Editing a minibinder against a Parcubacteria cytidyltransferase-like protein

A phenylalanine on a beta strand, next to a helix bearing three methionines, is the landmark of this site. The target is a cytidyltransferase-like domain-containing protein from the Parcubacteria group, and the binder is an 83-residue minibinder. All structures and binding outcomes here are computed, and none is measured in an assay.

Target sequence: MSNIFQSAIEVKNVLPQSKRFTMVGGCFDLIHVGHIHLLEYAASLEDLLVVAVLSDSYARKYKDSLRPIINQKQRAKMVASIRFVDFAYISDISPSNLETLHLLKPDSVVFGEEPSNTEKMEQRMKNIMIASPRTKIRFLPRYNEEEISTSYIINKIRTATIPE

Starting binder: MRRRKRSQKELEKELEELEAMLASGDPNAAKFIMKRVPRLMNSDDYDEEFNQRLVKLFIKLLDKKKKNKKGKDDDDEEEEEEQ

The predicted pose of the binder on its target:
């Protein structure tokens, strides 16, 4: 019925054993074309695309007090409605955590084009080697559009002069 | 088994060269390898053994880069899992 789940365990229980899948994680706040590029690329890699949507409590730890702007239920509904996404679940932990990787063992994972935080990327790679060494690691290819981000959108709104 | 053995042979040769380059201690090797490894990871034509070797190389590269740089003061977590 719904393709939105409350945990990685719930997704594991419905994943067909005969199908390969890609996993992508993120906040997906204020969905924009950059998110669409990521999800489209991720969906092209395997049979199914599973998206871990970071919970409000997890995302708030790493952002200012006003973010995420859209709550986790609404963010998960938006993500699950995109035609590239087969399953979405709400995650209180990083999908690159050992527990999640041990449980799901995705066939592919997708990260941004270049790591901006080498310490976090190193830990992700180590976790994959430990928990799911068969997982292929992919980096989103550069696309021919101006980059956009949730931070860009928010800053543009905050600094805009709105008539009336 | 994939029918693209020739492509995997070429990938394996490149991986061997990158491994040797990192082991050489050349201070300019890290920048070069950092650009090539993600491109190599995105290739379609390699098996699980190659994947593990490639990830191990990337971990070594990241570890060397971490030891040679101060930590990032910008912990942008919002895109940590998708990028």
């Amino acid at each position: 019925m719904s393709n939105i789940f409350q945990s990685a365990i719930e997704v594991k229980n419905v994943l067909p054993q005969s199908k390969r899948f890609t996993m992508v994680g993120g906040c997906f706040d204020l969905i924009h074309v950059g998110h669409i590029h990521l999800l489209e690329y991720a969906a092209s890699l395997e049979d199914l695309l599973v998206v871990a949507v970071l919970s409000d409590s997890y995302a708030r730890k790493y952002k200012d007090s006003l973010r995420p702007i859209i709550n986790q239920k609404q963010r998960a509904k938006m993500v699950a409605s995109i035609r590239f996404v087969d399953f979405a679940y709400i995650s209180d932990i990083s999908p690159s955590n050992l527990e999640t990787l041990h449980l799901l063992k995705p066939d592919s994972v997708v990260f941004g084009e270049e790591p901006s935080n080498t310490e976090k990327m190193e830990q992700r790679m180590k976790n994959i080697m430990i928990a799911s060494p068969r997982t292929k690691i992919r980096f989103l290819p550069r696309y021919n559009e101006e980059e956009i981000s949730t931070s860009y959108i928010i800053n543009k709104i905050r600094t805009a002069t709105i008539p009336e | 088994m994939r029918r693209r053995k020739r492509s995997q042979k070429e990938l394996e040769k490149e991986l061997e060269e990158l491994e040797a380059m990192l082991a050489s201690g050349d201070p300019n090797a890290a920048k070069f390898i950092m650009k090539r490894v993600p491109r190599l990871m995105n290739s379609d034509d390699y098996d699980e053994e190659f994947n593990q070797r490639l990830v191990k190389l990337f971990i070594k590269l990241l570890d060397k880069k971490k030891k040679n740089k101060k930590g990032k003061d910008d912990d942008d977590e919002e895109e940590e899992e998708e990028q």

That phenylalanine is the target's F139, and the methionines are its M121, M125 and M129. At the start, the binder's second helix rests against the strand through P38, M41 and N42, while its third helix lays V55, F58, I59 and L62 along the methionines. The binder ends in an acidic tail. Each mutant is compared with the parent, meaning the best design so far.

1. With E to A at position 48, E to Q at position 82 and Q to N at position 83, predicted binding is weaker than the parent's. E48 lies against the target's R134, which the small, uncharged alanine hardly reaches, and the binder's F58 loses the target's M121. In the loosely placed tail, Q82 gains hydrogen bonds to the backbone of target G25 and G112, and N83 bonds to target R124. The losses on the third helix may outweigh these gains.

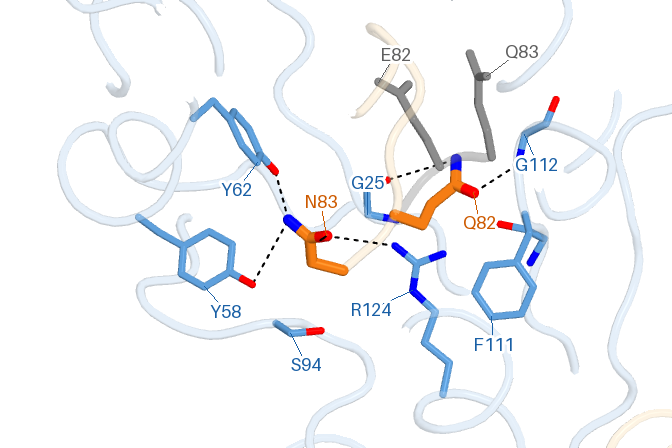
E to Q at position 82 and Q to N at position 83 near target G25, F111, G112 and R124, with old side chains gray, new ones orange and target residues blue. Throughout, dashed lines are the polar contacts of just the one model drawn; the text counts only contacts that most of the models share.

2. Changing N to L at position 42 and Q to G at position 83 gives a far weaker predicted binder, with no reliable pose. N42 hydrogen-bonds to the target strand at R138 and F139, whereas Q83 only brushes target F111 and R124. A leucine side chain cannot hydrogen-bond, so position 42 is the likelier cause.

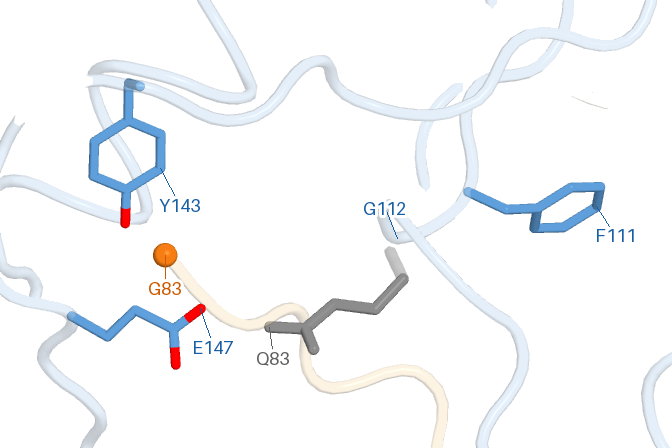
Q to G at position 83, laid onto the parent's pose, near target F111 and G112.

3. The mutant with D to E at position 44 and L to I at position 62 is classed as strongly affinity-reducing in the prediction. D44, in the loop between the two helices, has a salt bridge to the target's R138 that the longer glutamate fails to keep. L62 nestles against target T118, M121 and E122, but isoleucine retains only E122, and the binder shifts. Branching close to the backbone probably suits this spot poorly.

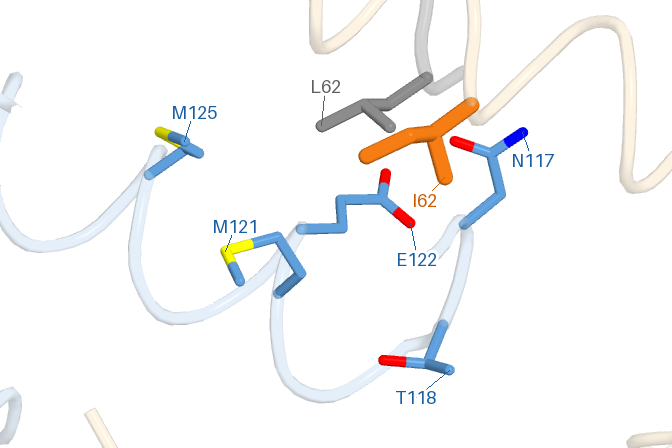
L to I at position 62, with target T118, M121 and E122.

4. Carrying E to D at position 77 and E to F at position 81, the binder is essentially unchanged in predicted binding. D77 gives up a faint touch on the target's K63, and F81 settles against the target's L54 and Y58. New hydrophobic contact in the tail brings no net benefit here, and the parent stays.

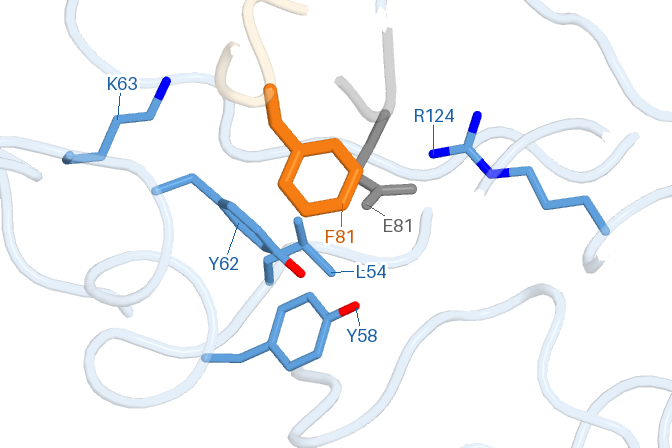
E to F at position 81, with target L54, Y58 and Y62.

5. The form with N to L at position 42 and K to F at position 72 is predicted to perform far worse than the parent, and no convincing pose emerges. K72 has no lasting contact with the target to lose. Leucine at 42 has now undone the pose alongside two different partners, which suggests that the asparagine's bond to the backbone of target F139 anchors the binder.

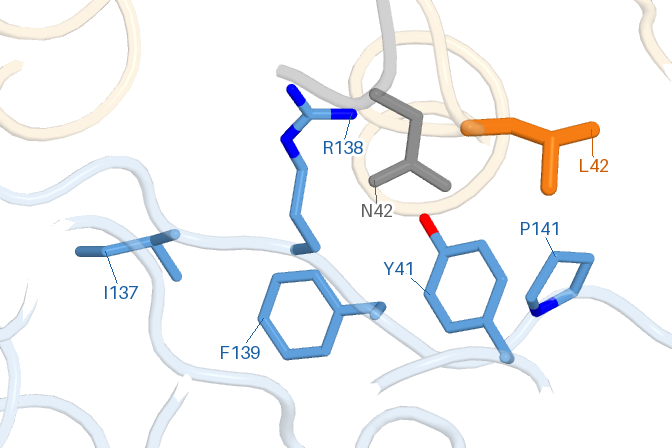
N to L at position 42, with target I137, R138 and F139.

6. With D to N at position 44 and E to N at position 80, the binder underperforms the parent in the model. The salt bridge to the target's R138 becomes an ordinary hydrogen bond. N80 finds the target's F111, where E80 had no stable contact, and in the shifted pose the binder's E82 pairs with target K63. The cost could come from either lost charge or from the shift.

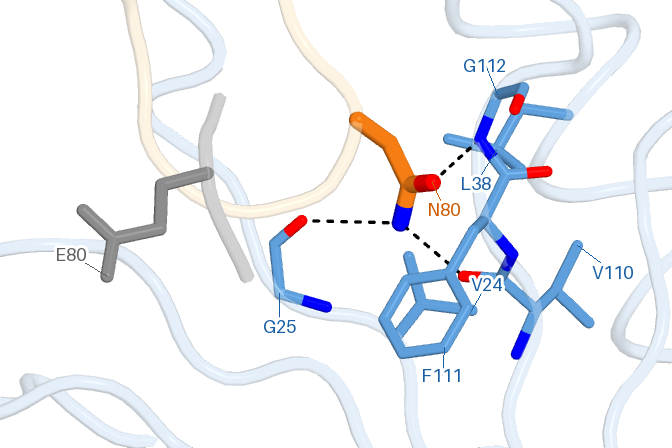
E to N at position 80, with target G25, V110 and F111.

7. For L to S at position 62, E to I at position 82 and Q to V at position 83, computed binding is far weaker. The small, polar serine keeps target E122 but lets go of T118 and M121. Nearby, the binder's F58 loses target F139 and its I59 loses target M125. I82 meets the target's F111 and G112, and V83 its P95, S96 and V109, but a better-packed tail apparently cannot make up for a loosened hydrophobic core.

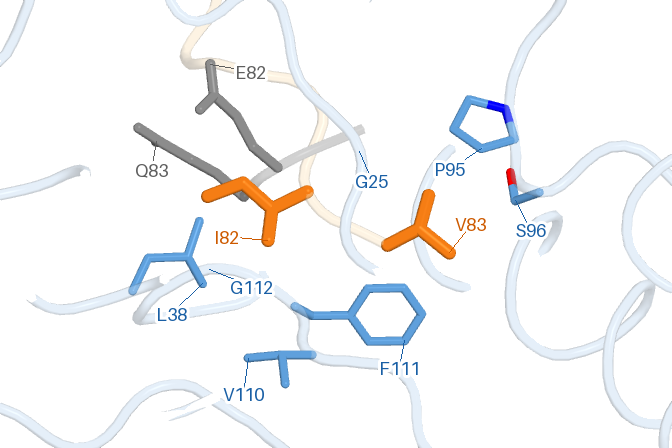
E to I at position 82 and Q to V at position 83, with target P95, S96, V110 and F111.

8. Combining F to Y at position 58 with L to E at position 62 makes a much weaker predicted binder. Y58 still meets the target's M121 and M125 but no longer F139, and E62 holds only target T118. The pose moves, and the binder's I59 comes off target M125. Both edits put polar groups into a greasy patch, so their effects cannot be separated.

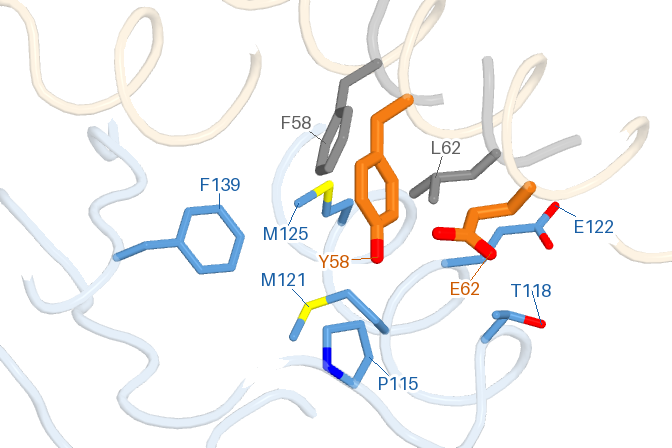
F to Y at position 58 and L to E at position 62, with target T118, M121, M125 and F139.

9. The mutant with R to Y at position 3, K to R at position 66 and E to D at position 80 is predicted to be affinity-enhancing. Position 3 has no persistent target contact either way. R66 does what the lysine did, lying on the target's E119 and forming a salt bridge with its E122, while D80 only grazes target G112. The pose shifts, but the contacts do not explain the gain. All three edits pass into the new parent.

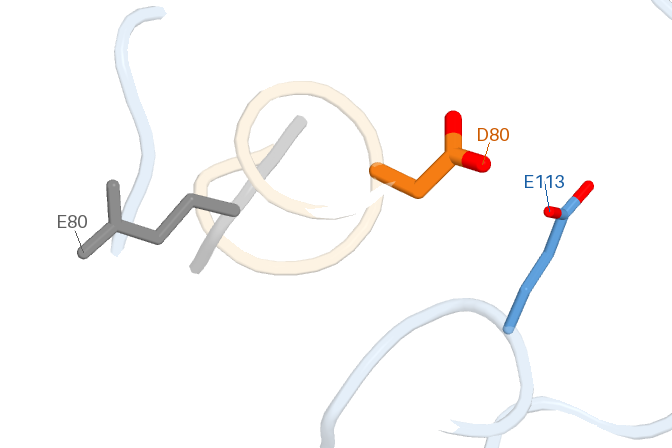
E to D at position 80, with target E113.

10. Carrying D to P at position 44 and K to P at position 72, the binder is about unchanged in modelled binding. P44 only skims the target's K136 and R138, and position 72 still makes no regular contact. The salt bridge to R138 therefore looks dispensable in this parent, and the earlier losses with glutamate and asparagine at 44 may owe much to their companion edits. Neither proline is kept.

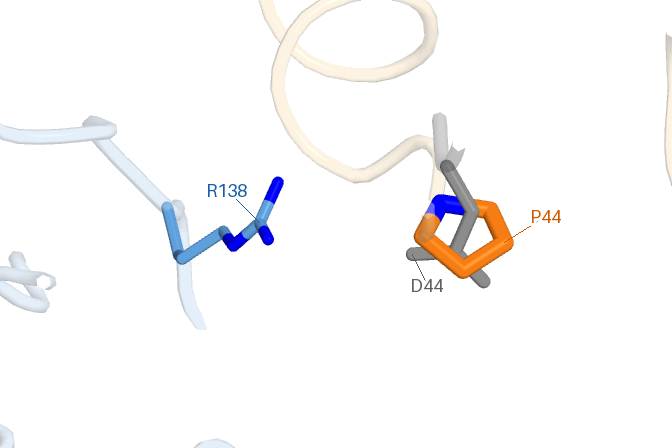
D to P at position 44, with target R138.

11. The form with M to Y at position 34 and E to D at position 77 is expected to perform worse than the parent. Y34, on the second helix, turns a light touch on the target's P115 into packing and a hydrogen bond to its backbone. The shorter D77 leaves target S116 and just reaches K120. Aspartate at 77 was part of a neutral mutant earlier, and the contacts offer no clear reason for this loss.

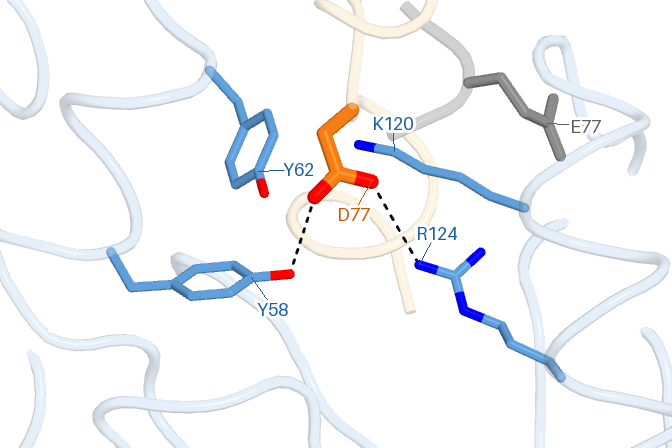
E to D at position 77, with target Y58, Y62, K120 and R124.

12. With I to T at position 59 and L to K at position 62, the binder falls far short of the parent in predicted binding and has no dependable pose. In the parent, I59 covers the target's M125 and K126, and L62 covers its T118, M121 and E122. Making both residues polar probably removes too much of the helix's hydrophobic face.

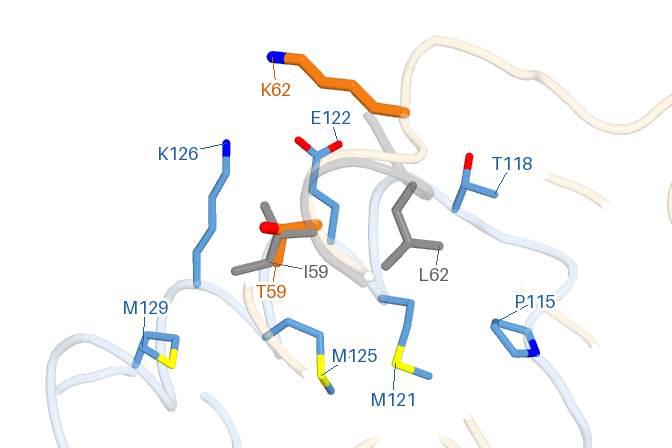
I to T at position 59 and L to K at position 62, laid onto the parent's pose, with target M121, E122, M125 and K126.

13. With E to D at position 48 and Q to N at position 83, predicted binding is stronger than the parent's. D48 keeps the contact with the target's R134 and adds a salt bridge, so the shorter acid seems better placed. As the pose adjusts, N83 goes from glancing contacts to resting on target L38 and F111, with hydrogen bonds to the backbone of G25, V110 and G112. Asparagine at 83 also appeared in the weaker first mutant, so it is no guarantee of a gain. Both edits are carried forward.

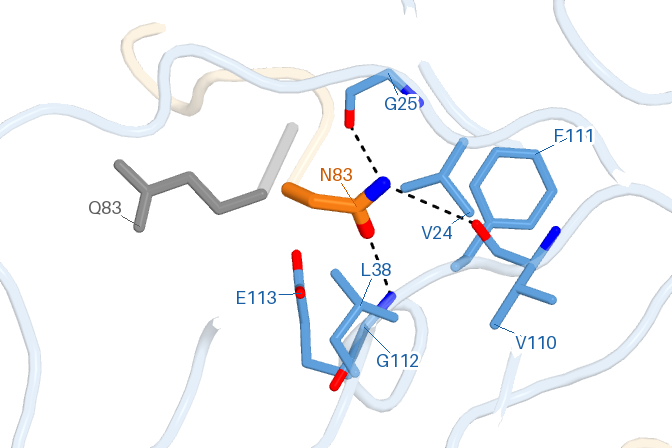
Q to N at position 83, with target G25, L38, V110, F111 and G112.

14. Changing N to V at position 51, E to V at position 81 and E to Y at position 82 yields a far weaker predicted binder. N51, on the third helix, bonds to the backbone of the target's P133 and T135, which valine's side chain cannot do. In this parent E82 also has a salt bridge to target R124 and a hydrogen bond to S94. Both go as Y82 and V81 move onto target F111. With the binder displaced and D48 off target R134, several polar anchors are lost together.

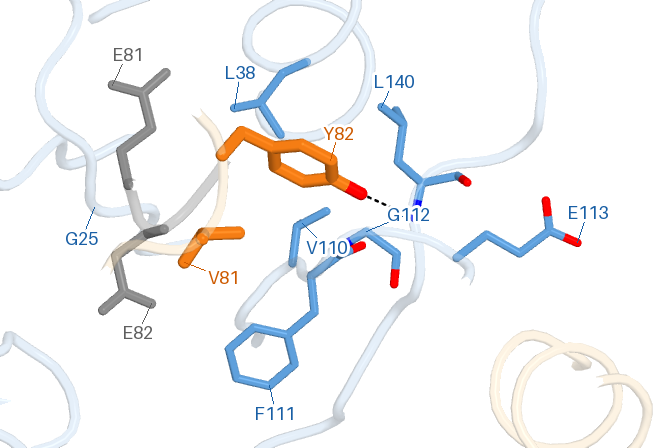
E to V at position 81 and E to Y at position 82, with target V110, F111 and G112.

15. The mutant with N to Q at position 42, E to N at position 79 and E to A at position 81 is computed to be strongly affinity-reducing. Q42 bonds to the target's Y41 and touches its F139 and P141, but the hydrogen bond to the F139 backbone is gone. N79 makes only light contacts, A81 moves from target C27 to F111, and the shifted binder loses its salt bridge from D44 to target R138. Taken with the leucine mutants, this suggests that position 42 needs both an amide and the right length.

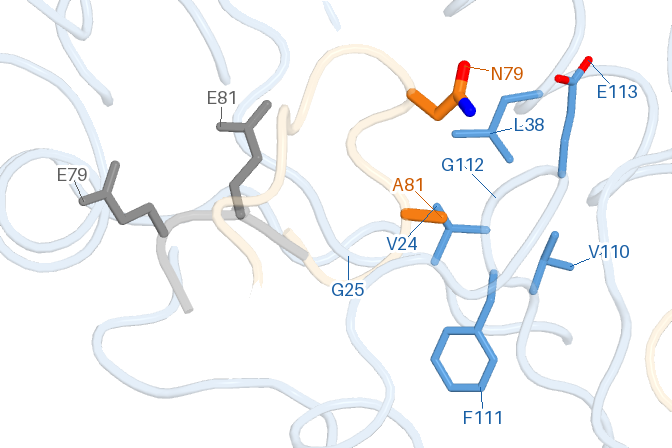
E to N at position 79 and E to A at position 81, with target L38, F111, G112 and E113.

16. Carrying Y to Q at position 46 and E to W at position 79, the binder is severely impaired in predicted binding. The loop residue Y46 lies against the target's K136 and bonds to it through the backbone, while glutamine scarcely makes contact. W79 gains packing on the target's Y62 and K120, but the pose moves and the binder's N51 loses its bond to target P133. The ring may be what seats this loop against the strand.

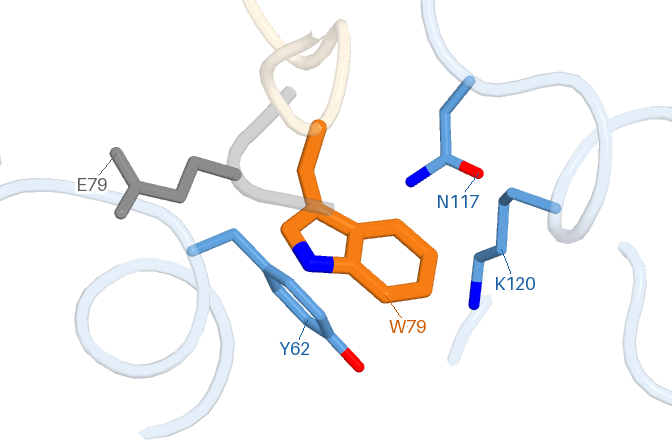
E to W at position 79, with target Y62, N117 and K120.

17. The form with L to R at position 62 and N to H at position 83 performs far worse in the prediction. R62 looks productive, making a salt bridge with the target's E122 and a hydrogen bond to the backbone of its N117. However, it abandons target M121, and the binder's F58 and I59 lose target F139 and M125, as they did with serine at 62. H83 also forfeits the asparagine's hydrogen bonds. A new charge pair seems a poor trade for these losses.

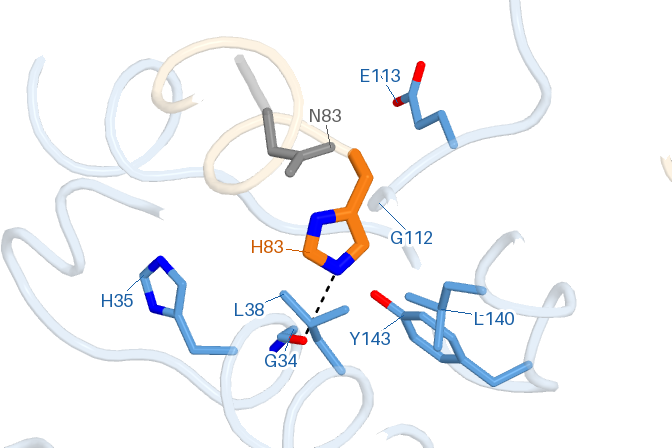
N to H at position 83, with target G34, H35, L38 and G112.

18. With Y to H at position 46 and L to E at position 62, the binder greatly underperforms the parent in the model. Histidine, like glutamine, keeps only a slight touch on the target's K136. E62 hydrogen-bonds to target T118 but places a negative charge beside target E122, and once more the binder's F58 and I59 come away from target F139 and M125. Both edits probably contribute.

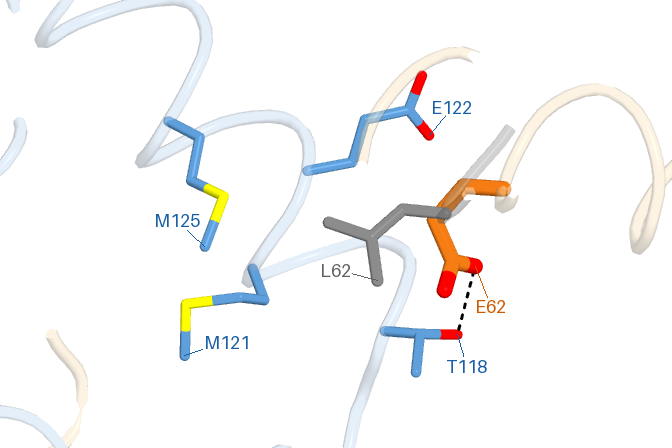
L to E at position 62, with target T118, M121, E122 and M125.

The best design overall is mutant 13, which has a confidently modelled interface and is predicted to bind far better than the start. It carries R to Y at position 3, E to D at position 48, K to R at position 66, E to D at position 80 and Q to N at position 83.

Final binder: MRYRKRSQKELEKELEELEAMLASGDPNAAKFIMKRVPRLMNSDDYDDEFNQRLVKLFIKLLDKKRKNKKGKDDDDEEEDEEN

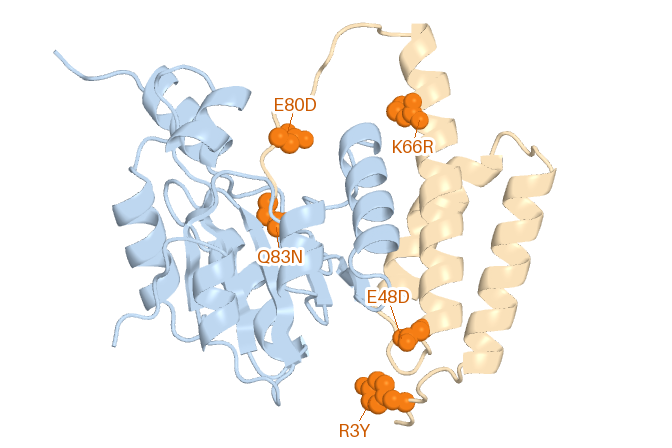
The whole final complex, with the target pale blue, the binder pale orange and the side chains that differ from the start as orange spheres.

Edits always came in groups, so what this target wants at any one position is an inference. The predictions favor a hydrophobic face over the target's methionines and F139, built from the binder's P38, M41, V55, F58, I59 and L62. Leucine at 62 has the strongest support, since every mutant that replaces it, whether with a branched, small or charged residue, is predicted to bind far worse.

Around that face, the predictions favor asparagines at 42 and 51 to bond with the target's backbone, and tyrosine at 46 against target K136. They also favor aspartate at 48 opposite target R134 and a positive side chain at 66 opposite target E122, while the charge at 44 appears optional. In the tail, the best model anchors E82 on target R124 and N83 on the target backbone near F111, though tail contacts vary widely between models. The changes to avoid are polar groups in the hydrophobic face, the loss of the anchoring asparagines, and extra tail packing bought at the expense of either.